# Antibody Fv design against a phage gp6-like connector protein

The target was the phage gp6-like head-tail connector protein from Mycobacteriaceae.

Target sequence: MAAVTATQLGAYLNRTLNTTQADAVITMVTSLAESYTRGVGFTDHIPNSEIAAVVLGASARVISNARGLEFSEQYGPQSVAFHAAFGSWTVAEVFCLNRFRRRSA

Starting Fv, numbered sequentially along each chain: VH: EVQLVESGGGLVQPGGSLRLSCAASGFDSYHAEIHWVRQAPGQGLEWVAYILRVFGTTSYADSVKGRFTISADTSKNTAYLQMNSLRAEDTAVYYCARAPLTFFPLSKPGTFDYWGQGTLVTVSS VL: DIQMTQSPSSLSASVGDRVTITCRASQSISNYLAWYQQKPGKAPKLLIYSASSLQSGVPSRFSGSRSGTDFTLTISSLQPEDFATYYCQQDSDGSPIWTFGQGTKVEIK

A model of the two together, with the target as the first chain:
Amino acid sequence: MAAVTATQLGAYLNRTLNTTQADAVITMVTSLAESYTRGVGFTDHIPNSEIAAVVLGASARVISNARGLEFSEQYGPQSVAFHAAFGSWTVAEVFCLNRFRRRSA
Amino acid sequence: EVQLVESGGGLVQPGGSLRLSCAASGFDSYHAEIHWVRQAPGQGLEWVAYILRVFGTTSYADSVKGRFTISADTSKNTAYLQMNSLRAEDTAVYYCARAPLTFFPLSKPGTFDYWGQGTLVTVSS
Amino acid sequence: DIQMTQSPSSLSASVGDRVTITCRASQSISNYLAWYQQKPGKAPKLLIYSASSLQSGVPSRFSGSRSGTDFTLTISSLQPEDFATYYCQQDSDGSPIWTFGQGTKVEIK
């Protein structure tokens, strides 16, 4: 098990990425996945390989959408800009994440 | 309010070891990149290493790879640079710096917005 | 690996002069470039991020621009407190590596 890295994301997109921006996106998307599964499939914030694939794909989507946002000065708070770029989990992503989701008190 | 304070510099012989500390306050370094940047006397800035604490992800400049190790203490909001096999060319002021993990502005990551005051490392016989 | 070639290495200027410093990347880095000011005995201070965005608290006489792989820091009217060394820095190439230019010393004359 290993965290998704900025290098992996750049290779996935076949693009040069700003490392710190990629780290920020990966951190935020990984946190969302961990919240969704309530920690199932994670060890010390590091996802298993199936969840990491979801994180990689969703991070790539956020980066691709955020590139359009980088040339806009309309967005204010960071949470608004991230939300706009992330949108929501896709059906395919939810299908995978639901395999690890637990209902708990 | 954000502060970074380096410590642990001093005089050391070639081949020796030294551990630098970067104490962070006013932010959670767990969700940030902490970088080390050095400056030899009369010379420019040279990036050395970074850590993304939340995952333990690290990277090193080729000039220090295999000799230096960056780490962090989960309980103290502190990062460390363990320097082994020191050479005269490692003589420098060592700064720690923060690159915040912020989504906005989307292109800002990688800039060092807060720096410590530096700690001097002298490697000589 | 990306090299940052900064020019000139030093310059002398008078208060009120327009000063221009350039930095050239060895390959495309988009707008992922920052400018720092460093005074003797002090840590560097961030001036410009994302090639042209002014950091909070930095005077508006500082500006940055990009043309392809050429980046420029401009001081529109040099002030006594602007005598310092200036560095460019990049952080884009798909590897987690950060590179500084060699610096430009701005001296009063």

All structures and binding effects described here were predicted by computation, not measured in a laboratory.

## Mutant 1

Heavy Phe55Asn (CDR-H2), heavy Leu106Lys (CDR-H3) and light Tyr32Thr (CDR-L1) were applied to the starting design, the first incumbent. Phe55 had rested against target Ala3, Thr27 and Thr30, Leu106 against target Ala66 and Leu69, and Tyr32 against target Asn18.

What followed for predicted binding was a large impairment. The mutant could not be placed reliably. Losing greasy or aromatic surface at three sites may explain this, though the changes were not separated.

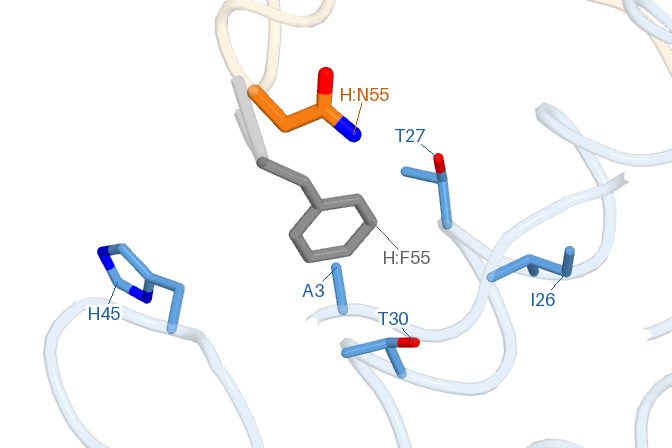
Heavy Phe55Asn near target Ala3, Thr27 and Thr30, with the old side chain gray, the new one orange and target residues blue. Only one of the repeated predictions is pictured each time, with dashes for its possible hydrogen bonds; a bond that most other predictions lack is treated as absent in the text.

## Mutant 2

Heavy Phe104His altered a CDR-H3 ring that lay against target Tyr75, Gln78 and Ala81, with a backbone hydrogen bond to Gln78.

The mutant's predicted affinity decreased sharply, and its position on the target became uncertain. Histidine could in principle keep the backbone bond, so its smaller, more polar ring was the likelier problem.

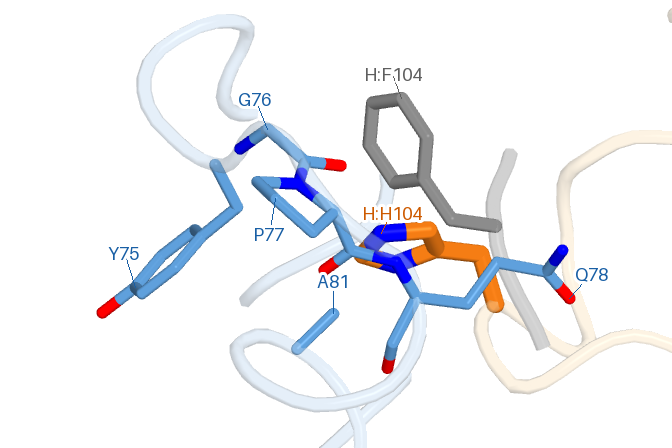
Heavy Phe104His laid onto the incumbent's pose, near target Tyr75, Gln78 and Ala81.

## Mutant 3

This mutant combined heavy Tyr50Phe, heavy Phe103Tyr and light Gly94Arg. Tyr50 (CDR-H2) had hydrogen-bonded to target Asp23. Phe103 (CDR-H3) had nestled among target Val25, Met28, Val62, Ala66, Ala81 and Phe82, while Gly94 (CDR-L3) only grazed target Thr7, Thr16 and Leu17.

The model indicated severely impaired binding, with no dependable arrangement. Adding a hydroxyl within the hydrophobic site around Phe103 could be costly, but the other changes may have contributed.

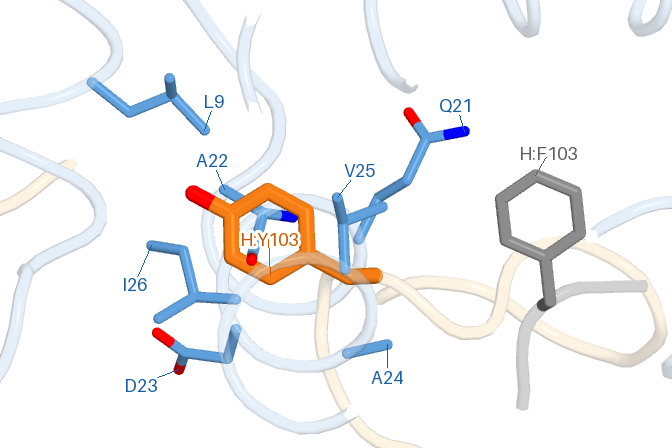
Heavy Phe103Tyr laid onto the incumbent's pose, near target Gln21, Ala24 and Val25.

## Mutant 4

Heavy Glu33Arg (CDR-H1) came with heavy Pro109Ala (CDR-H3) and light Pro96Lys (CDR-L3). Glu33 had hydrogen-bonded to target Thr20 and sat near the like-charged target Asp23. Pro109 had touched target Asn18 and Gln21, and Pro96 target Thr19.

The complex was predicted to be far looser than the incumbent's, and its geometry was unresolved. Arginine might have complemented Asp23, but removing two prolines could have loosened the loops.

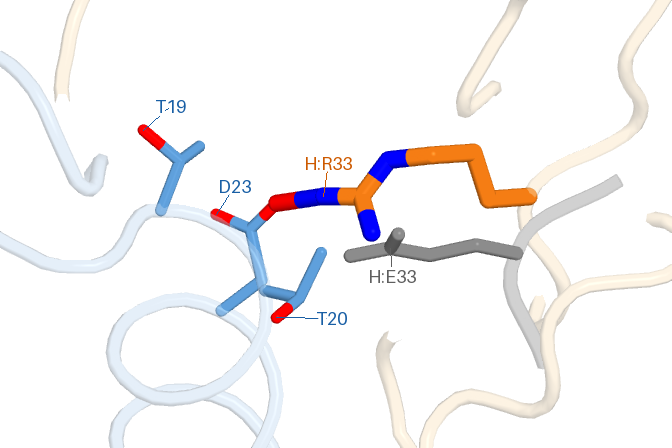
Heavy Glu33Arg near target Thr19, Thr20 and Asp23.

## Mutant 5

Heavy Glu33Pro, heavy Pro109Ala and light Ser92Tyr were introduced together. Glu33 had bonded to target Thr20, Pro109 had met target Asn18 and Gln21, and Ser92 (CDR-L3) had brushed target Thr16, Leu17 and Asn18.

With these in place, the Fv was expected to bind much worse. No trustworthy complex emerged. Pro109Ala was shared with mutant 4, making it a suspect, although it was never tested alone.

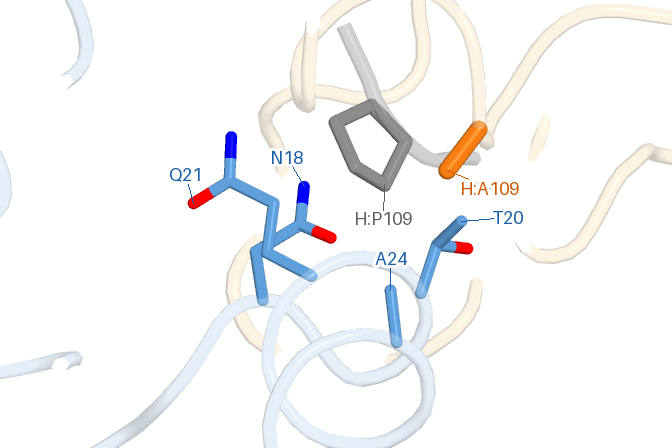
Heavy Pro109Ala near target Asn18, Thr20 and Gln21.

## Mutant 6

Three heavy-chain changes were combined: Glu33Tyr, Tyr50Lys and Phe103Ile. The old residues had supplied hydrogen bonds to target Thr20 and Asp23 and the ring in the hydrophobic site, respectively.

The predicted consequence was a major loss of binding, without a clear docking position. Isoleucine might underfill a site suited to phenylalanine, but its share of the loss was unknown.

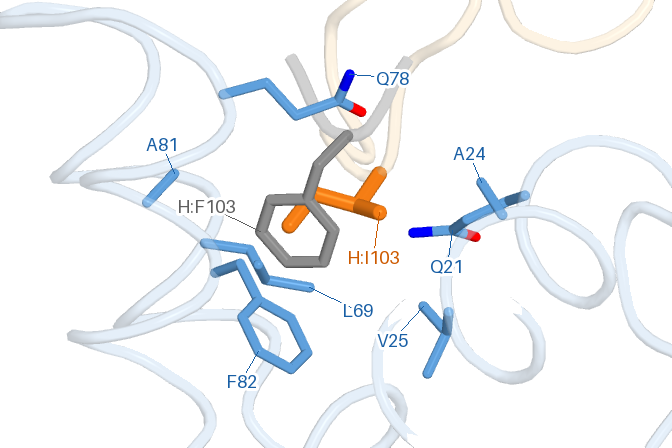
Heavy Phe103Ile near target Val25, Ala81 and Phe82.

## Mutant 7

Heavy Tyr30Leu replaced a CDR-H1 residue that both leaned on and hydrogen-bonded to His45, in a target loop.

Predicted affinity increased, and this mutant became the incumbent. Leu30 made no lasting target contact, while heavy Val54 (CDR-H2) now lay against His45. The tyrosine's bond was apparently dispensable, though the contacts did not fully explain the gain.

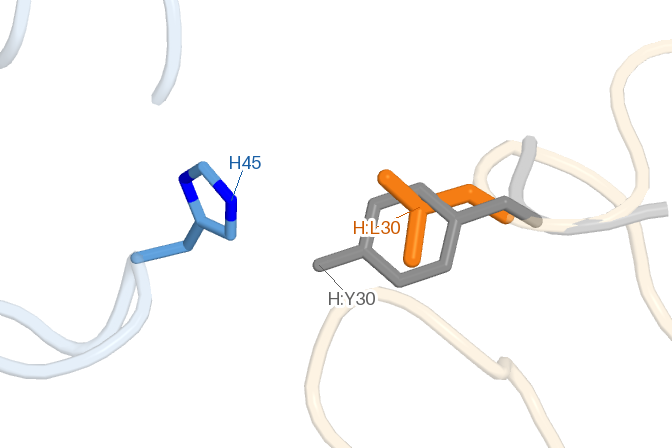
Heavy Tyr30Leu near target His45.

## Mutant 8

Heavy Tyr50Phe, heavy Phe103Tyr and light Gly94Leu were added to the Leu30 incumbent. There, Tyr50 bonded to target Asp23, Phe103 occupied the hydrophobic site, now including target Ala85, and Gly94 shared a backbone hydrogen bond with target Leu17.

Modelled binding was greatly impaired, and the mutant found no convincing placement. The two heavy-chain changes also appeared in mutant 3, pointing toward that pair without distinguishing between them.

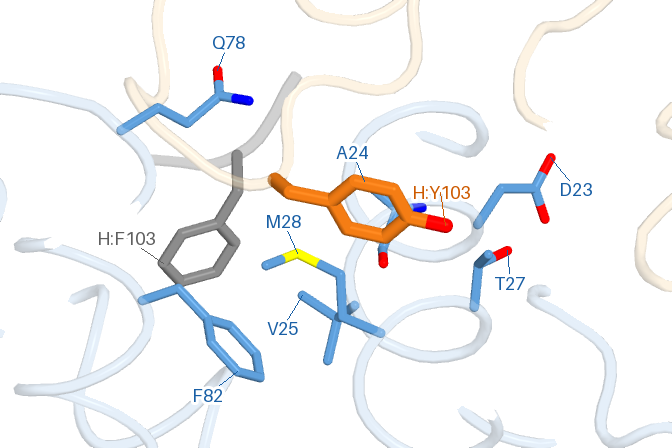
Heavy Phe103Tyr laid onto the incumbent's pose, near target Val25, Met28 and Phe82.

## Mutant 9

Heavy Phe103Arg was tested alone. The phenylalanine had contacted target Val25, Val62, Ala66, Ala81, Phe82 and Ala85, and its backbone had bonded to target Gln78.

The computed complex was much looser than the incumbent's and had no well-defined orientation. Burying a charge among these nonpolar helical residues was probably unfavorable. Together with the tyrosine and isoleucine mutants, this suggested a site selective for both shape and hydrophobicity.

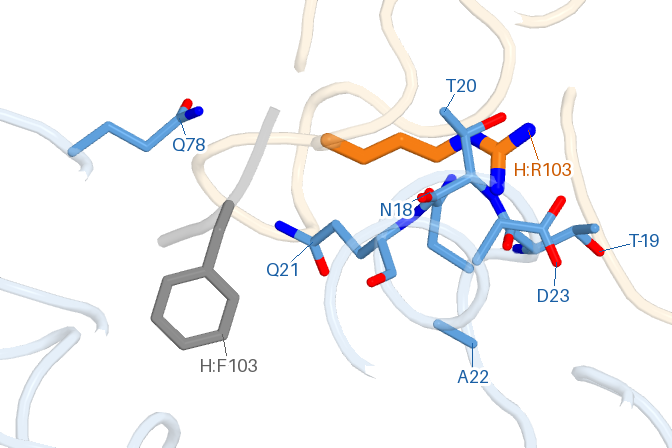
Heavy Phe103Arg laid onto the incumbent's pose, near target Gln21, Asp23 and Gln78.

## Mutant 10

Heavy Glu33Pro, on its own, removed the acid that bonded to target Thr20 and lay near target Asp23.

This Fv was expected to bind worse. Pro33 had no persistent contact, and heavy Leu101 (CDR-H3) lost its hold on target Asp23, Ala24 and Thr27. Relieving the charge repulsion was apparently not enough: proline offered no replacement hydrogen bond and may have disturbed the neighboring loop.

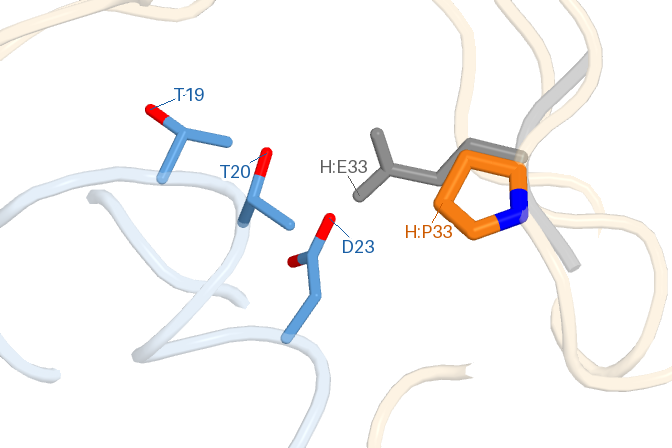
Heavy Glu33Pro near target Thr19, Thr20 and Asp23.

## Mutant 11

Heavy Tyr50Asp exchanged the residue hydrogen-bonded to target Asp23.

What followed in the prediction was a steep loss of binding. The mutant could not be docked with any certainty. Another acid near target Asp23 and heavy Glu33 probably added repulsion, and losing the ring may have removed structural support.

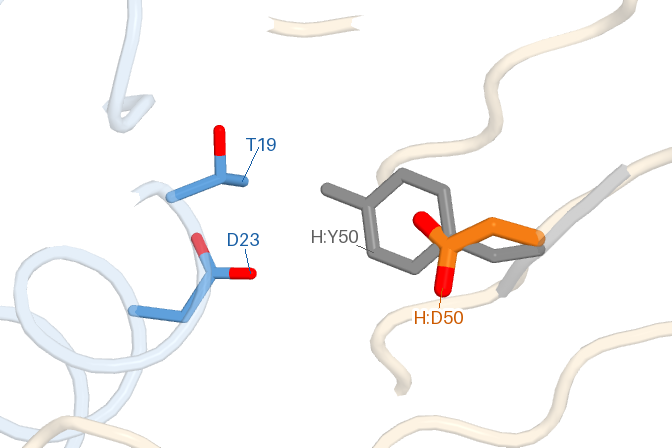
Heavy Tyr50Asp laid onto the incumbent's pose, near target Thr19 and Asp23.

## Mutant 12

This mutant carried heavy Glu33His, heavy Val54Ile and light Gly94Leu. Glu33 had bonded to target Thr20, Val54 had touched target His45, and Gly94 had paired with the backbone of target Leu17.

Predicted affinity rose, and all three changes entered the incumbent. His33 lay against target Thr20 and Asp23 and hydrogen-bonded to the latter, while heavy Tyr50 lost its bond to Asp23. Ile54 kept the His45 contact. Leu94 reached target Ala6 and Thr19 and made a backbone bond to target Thr7. Light Tyr32 gained contacts with target Thr16 and Leu17, and light Asp91 gained a backbone bond with target Thr19.

Turning a repulsion into a hydrogen bond and extending the light-chain surface were both plausible benefits, but no single change could be credited. Leu94 was evidently tolerable, strengthening suspicion of the heavy-chain pair in mutant 8.

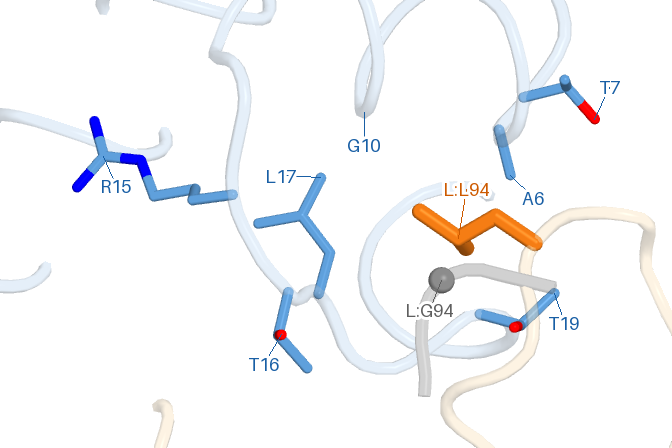
Light Gly94Leu near target Ala6, Thr7, Leu17 and Thr19.

## Mutant 13

Heavy Ile54Glu replaced the side chain resting against target His45.

The model reported strongly impaired binding and gave no credible complex. Although glutamate can pair with histidine, this contact appeared to prefer a nonpolar partner such as valine or isoleucine.

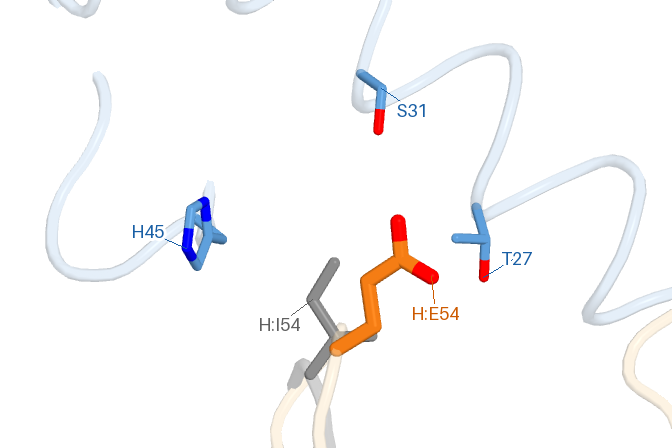
Heavy Ile54Glu laid onto the incumbent's pose, near target Thr27, Ser31 and His45.

## Mutant 14

Light Asp91Gln altered a CDR-L3 residue that bonded to target Asn18 through both side chain and backbone, and to the backbone of target Thr19.

The complex was predicted to be far looser than the incumbent's. Gln91 only skimmed those residues. Light Leu94 lost its contacts with target Ala6 and Thr7, and heavy Pro105 lost target Glu70. The hydrogen-bond network probably depended on aspartate's short reach or charge, and its disruption seemed to spread across both chains.

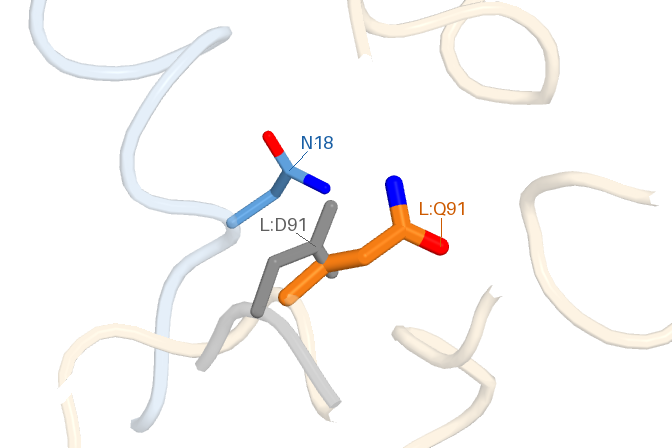
Light Asp91Gln near target Asn18.

## Mutant 15

Heavy Pro100Lys (CDR-H3) accompanied light Tyr32Phe and light Asp91Gly. Pro100 had scarcely reached target Thr20, Tyr32 had covered target Thr16, Leu17 and Asn18, and Asp91 had bonded to target Asn18 and Thr19.

So changed, the Fv was expected to bind much worse, and its placement was indeterminate. Losing the Asp91 side chain was a plausible cause given mutant 14, though the other changes could also have mattered.

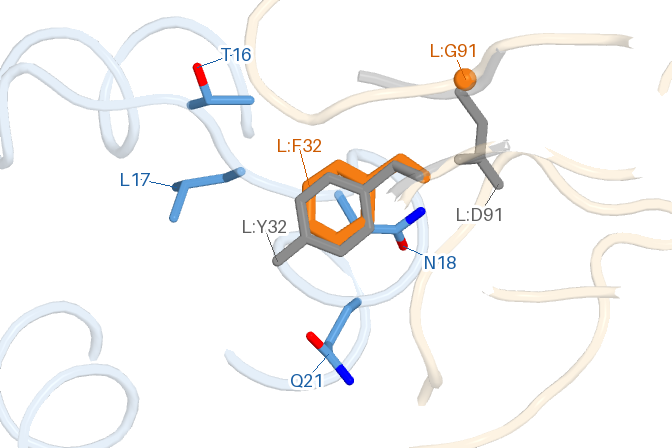
Light Tyr32Phe and Asp91Gly laid onto the incumbent's pose, near target Thr16, Leu17 and Asn18.

## Mutant 16

Heavy Ser107Phe enlarged a CDR-H3 residue whose backbone bonded to target Glu70.

The predicted effect on binding was an impairment. Phe107 lay against target Gln21 and Glu70, but the backbone bond disappeared. Heavy His33, Leu101 and Pro105 also lost close packing with target Asp23, Thr27 and Glu70, respectively. The ring probably gained its contacts by displacing the loop.

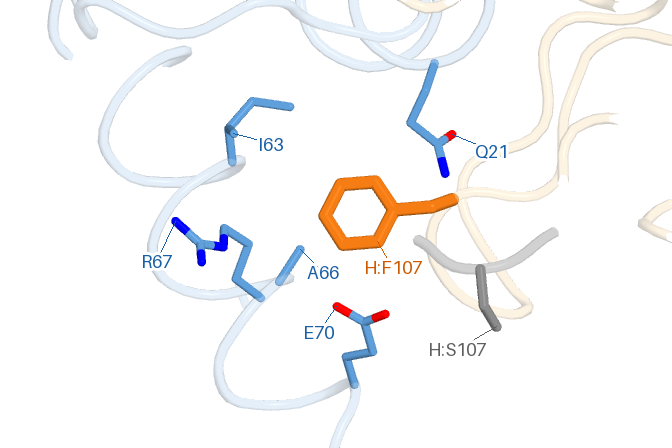
Heavy Ser107Phe near target Gln21, Ala66, Arg67 and Glu70.

## Mutant 17

Light Ser95Thr added a methyl group to a CDR-L3 residue in marginal contact with target Thr7.

Predicted affinity was roughly maintained, and the incumbent was kept. Thr95 made a backbone bond to Thr7, which apparently added little at this edge of the interface.

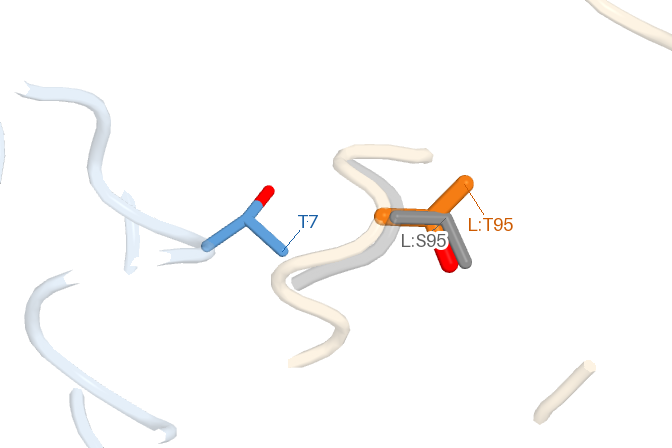
Light Ser95Thr near target Thr7.

## Final design

The best design was mutant 12, carrying heavy Tyr30Leu, Glu33His and Val54Ile and light Gly94Leu. It was predicted to bind far better than the starting Fv, with moderate confidence in the modelled interface.

Final sequence: VH: EVQLVESGGGLVQPGGSLRLSCAASGFDSLHAHIHWVRQAPGQGLEWVAYILRIFGTTSYADSVKGRFTISADTSKNTAYLQMNSLRAEDTAVYYCARAPLTFFPLSKPGTFDYWGQGTLVTVSS VL: DIQMTQSPSSLSASVGDRVTITCRASQSISNYLAWYQQKPGKAPKLLIYSASSLQSGVPSRFSGSRSGTDFTLTISSLQPEDFATYYCQQDSDLSPIWTFGQGTKVEIK

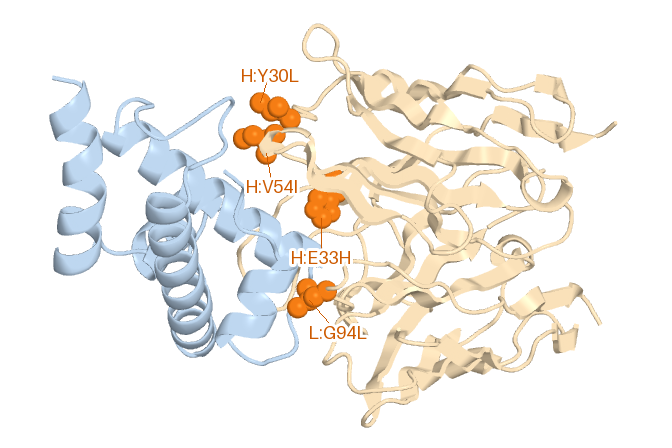
The whole final complex, with the target pale blue, the Fv pale orange and side chains differing from the start as orange spheres.

## What the target wanted from a binder

The predictions favored a hydrophobic CDR-H3 tip: phenylalanine at heavy 103, among target Val25, Met28, Val62, Ala66, Ala81, Phe82 and Ala85, and another at heavy 104, against target Leu69, Glu70 and Ala81. Heavy Leu101, Pro105 and Leu106 extended this surface, and a small residue at heavy 107 suited the backbone bond to target Glu70.

Near target Asp23, the best design placed histidine at heavy 33 and retained heavy Tyr50, even without its hydrogen bond. Target His45 was met by nonpolar heavy Ile54 and Phe55, and did not need heavy Tyr30. Around target Asn18 and Thr19, the predictions favored light Asp91, flanked by light Tyr32, Leu94, Pro96 and Trp98, although the contributions of these neighbors were not isolated.

The changes to avoid were charge at heavy 103, a more polar ring at heavy 104, acids at heavy 50 or 54, proline at heavy 33, bulk at heavy 107 and replacement of light Asp91.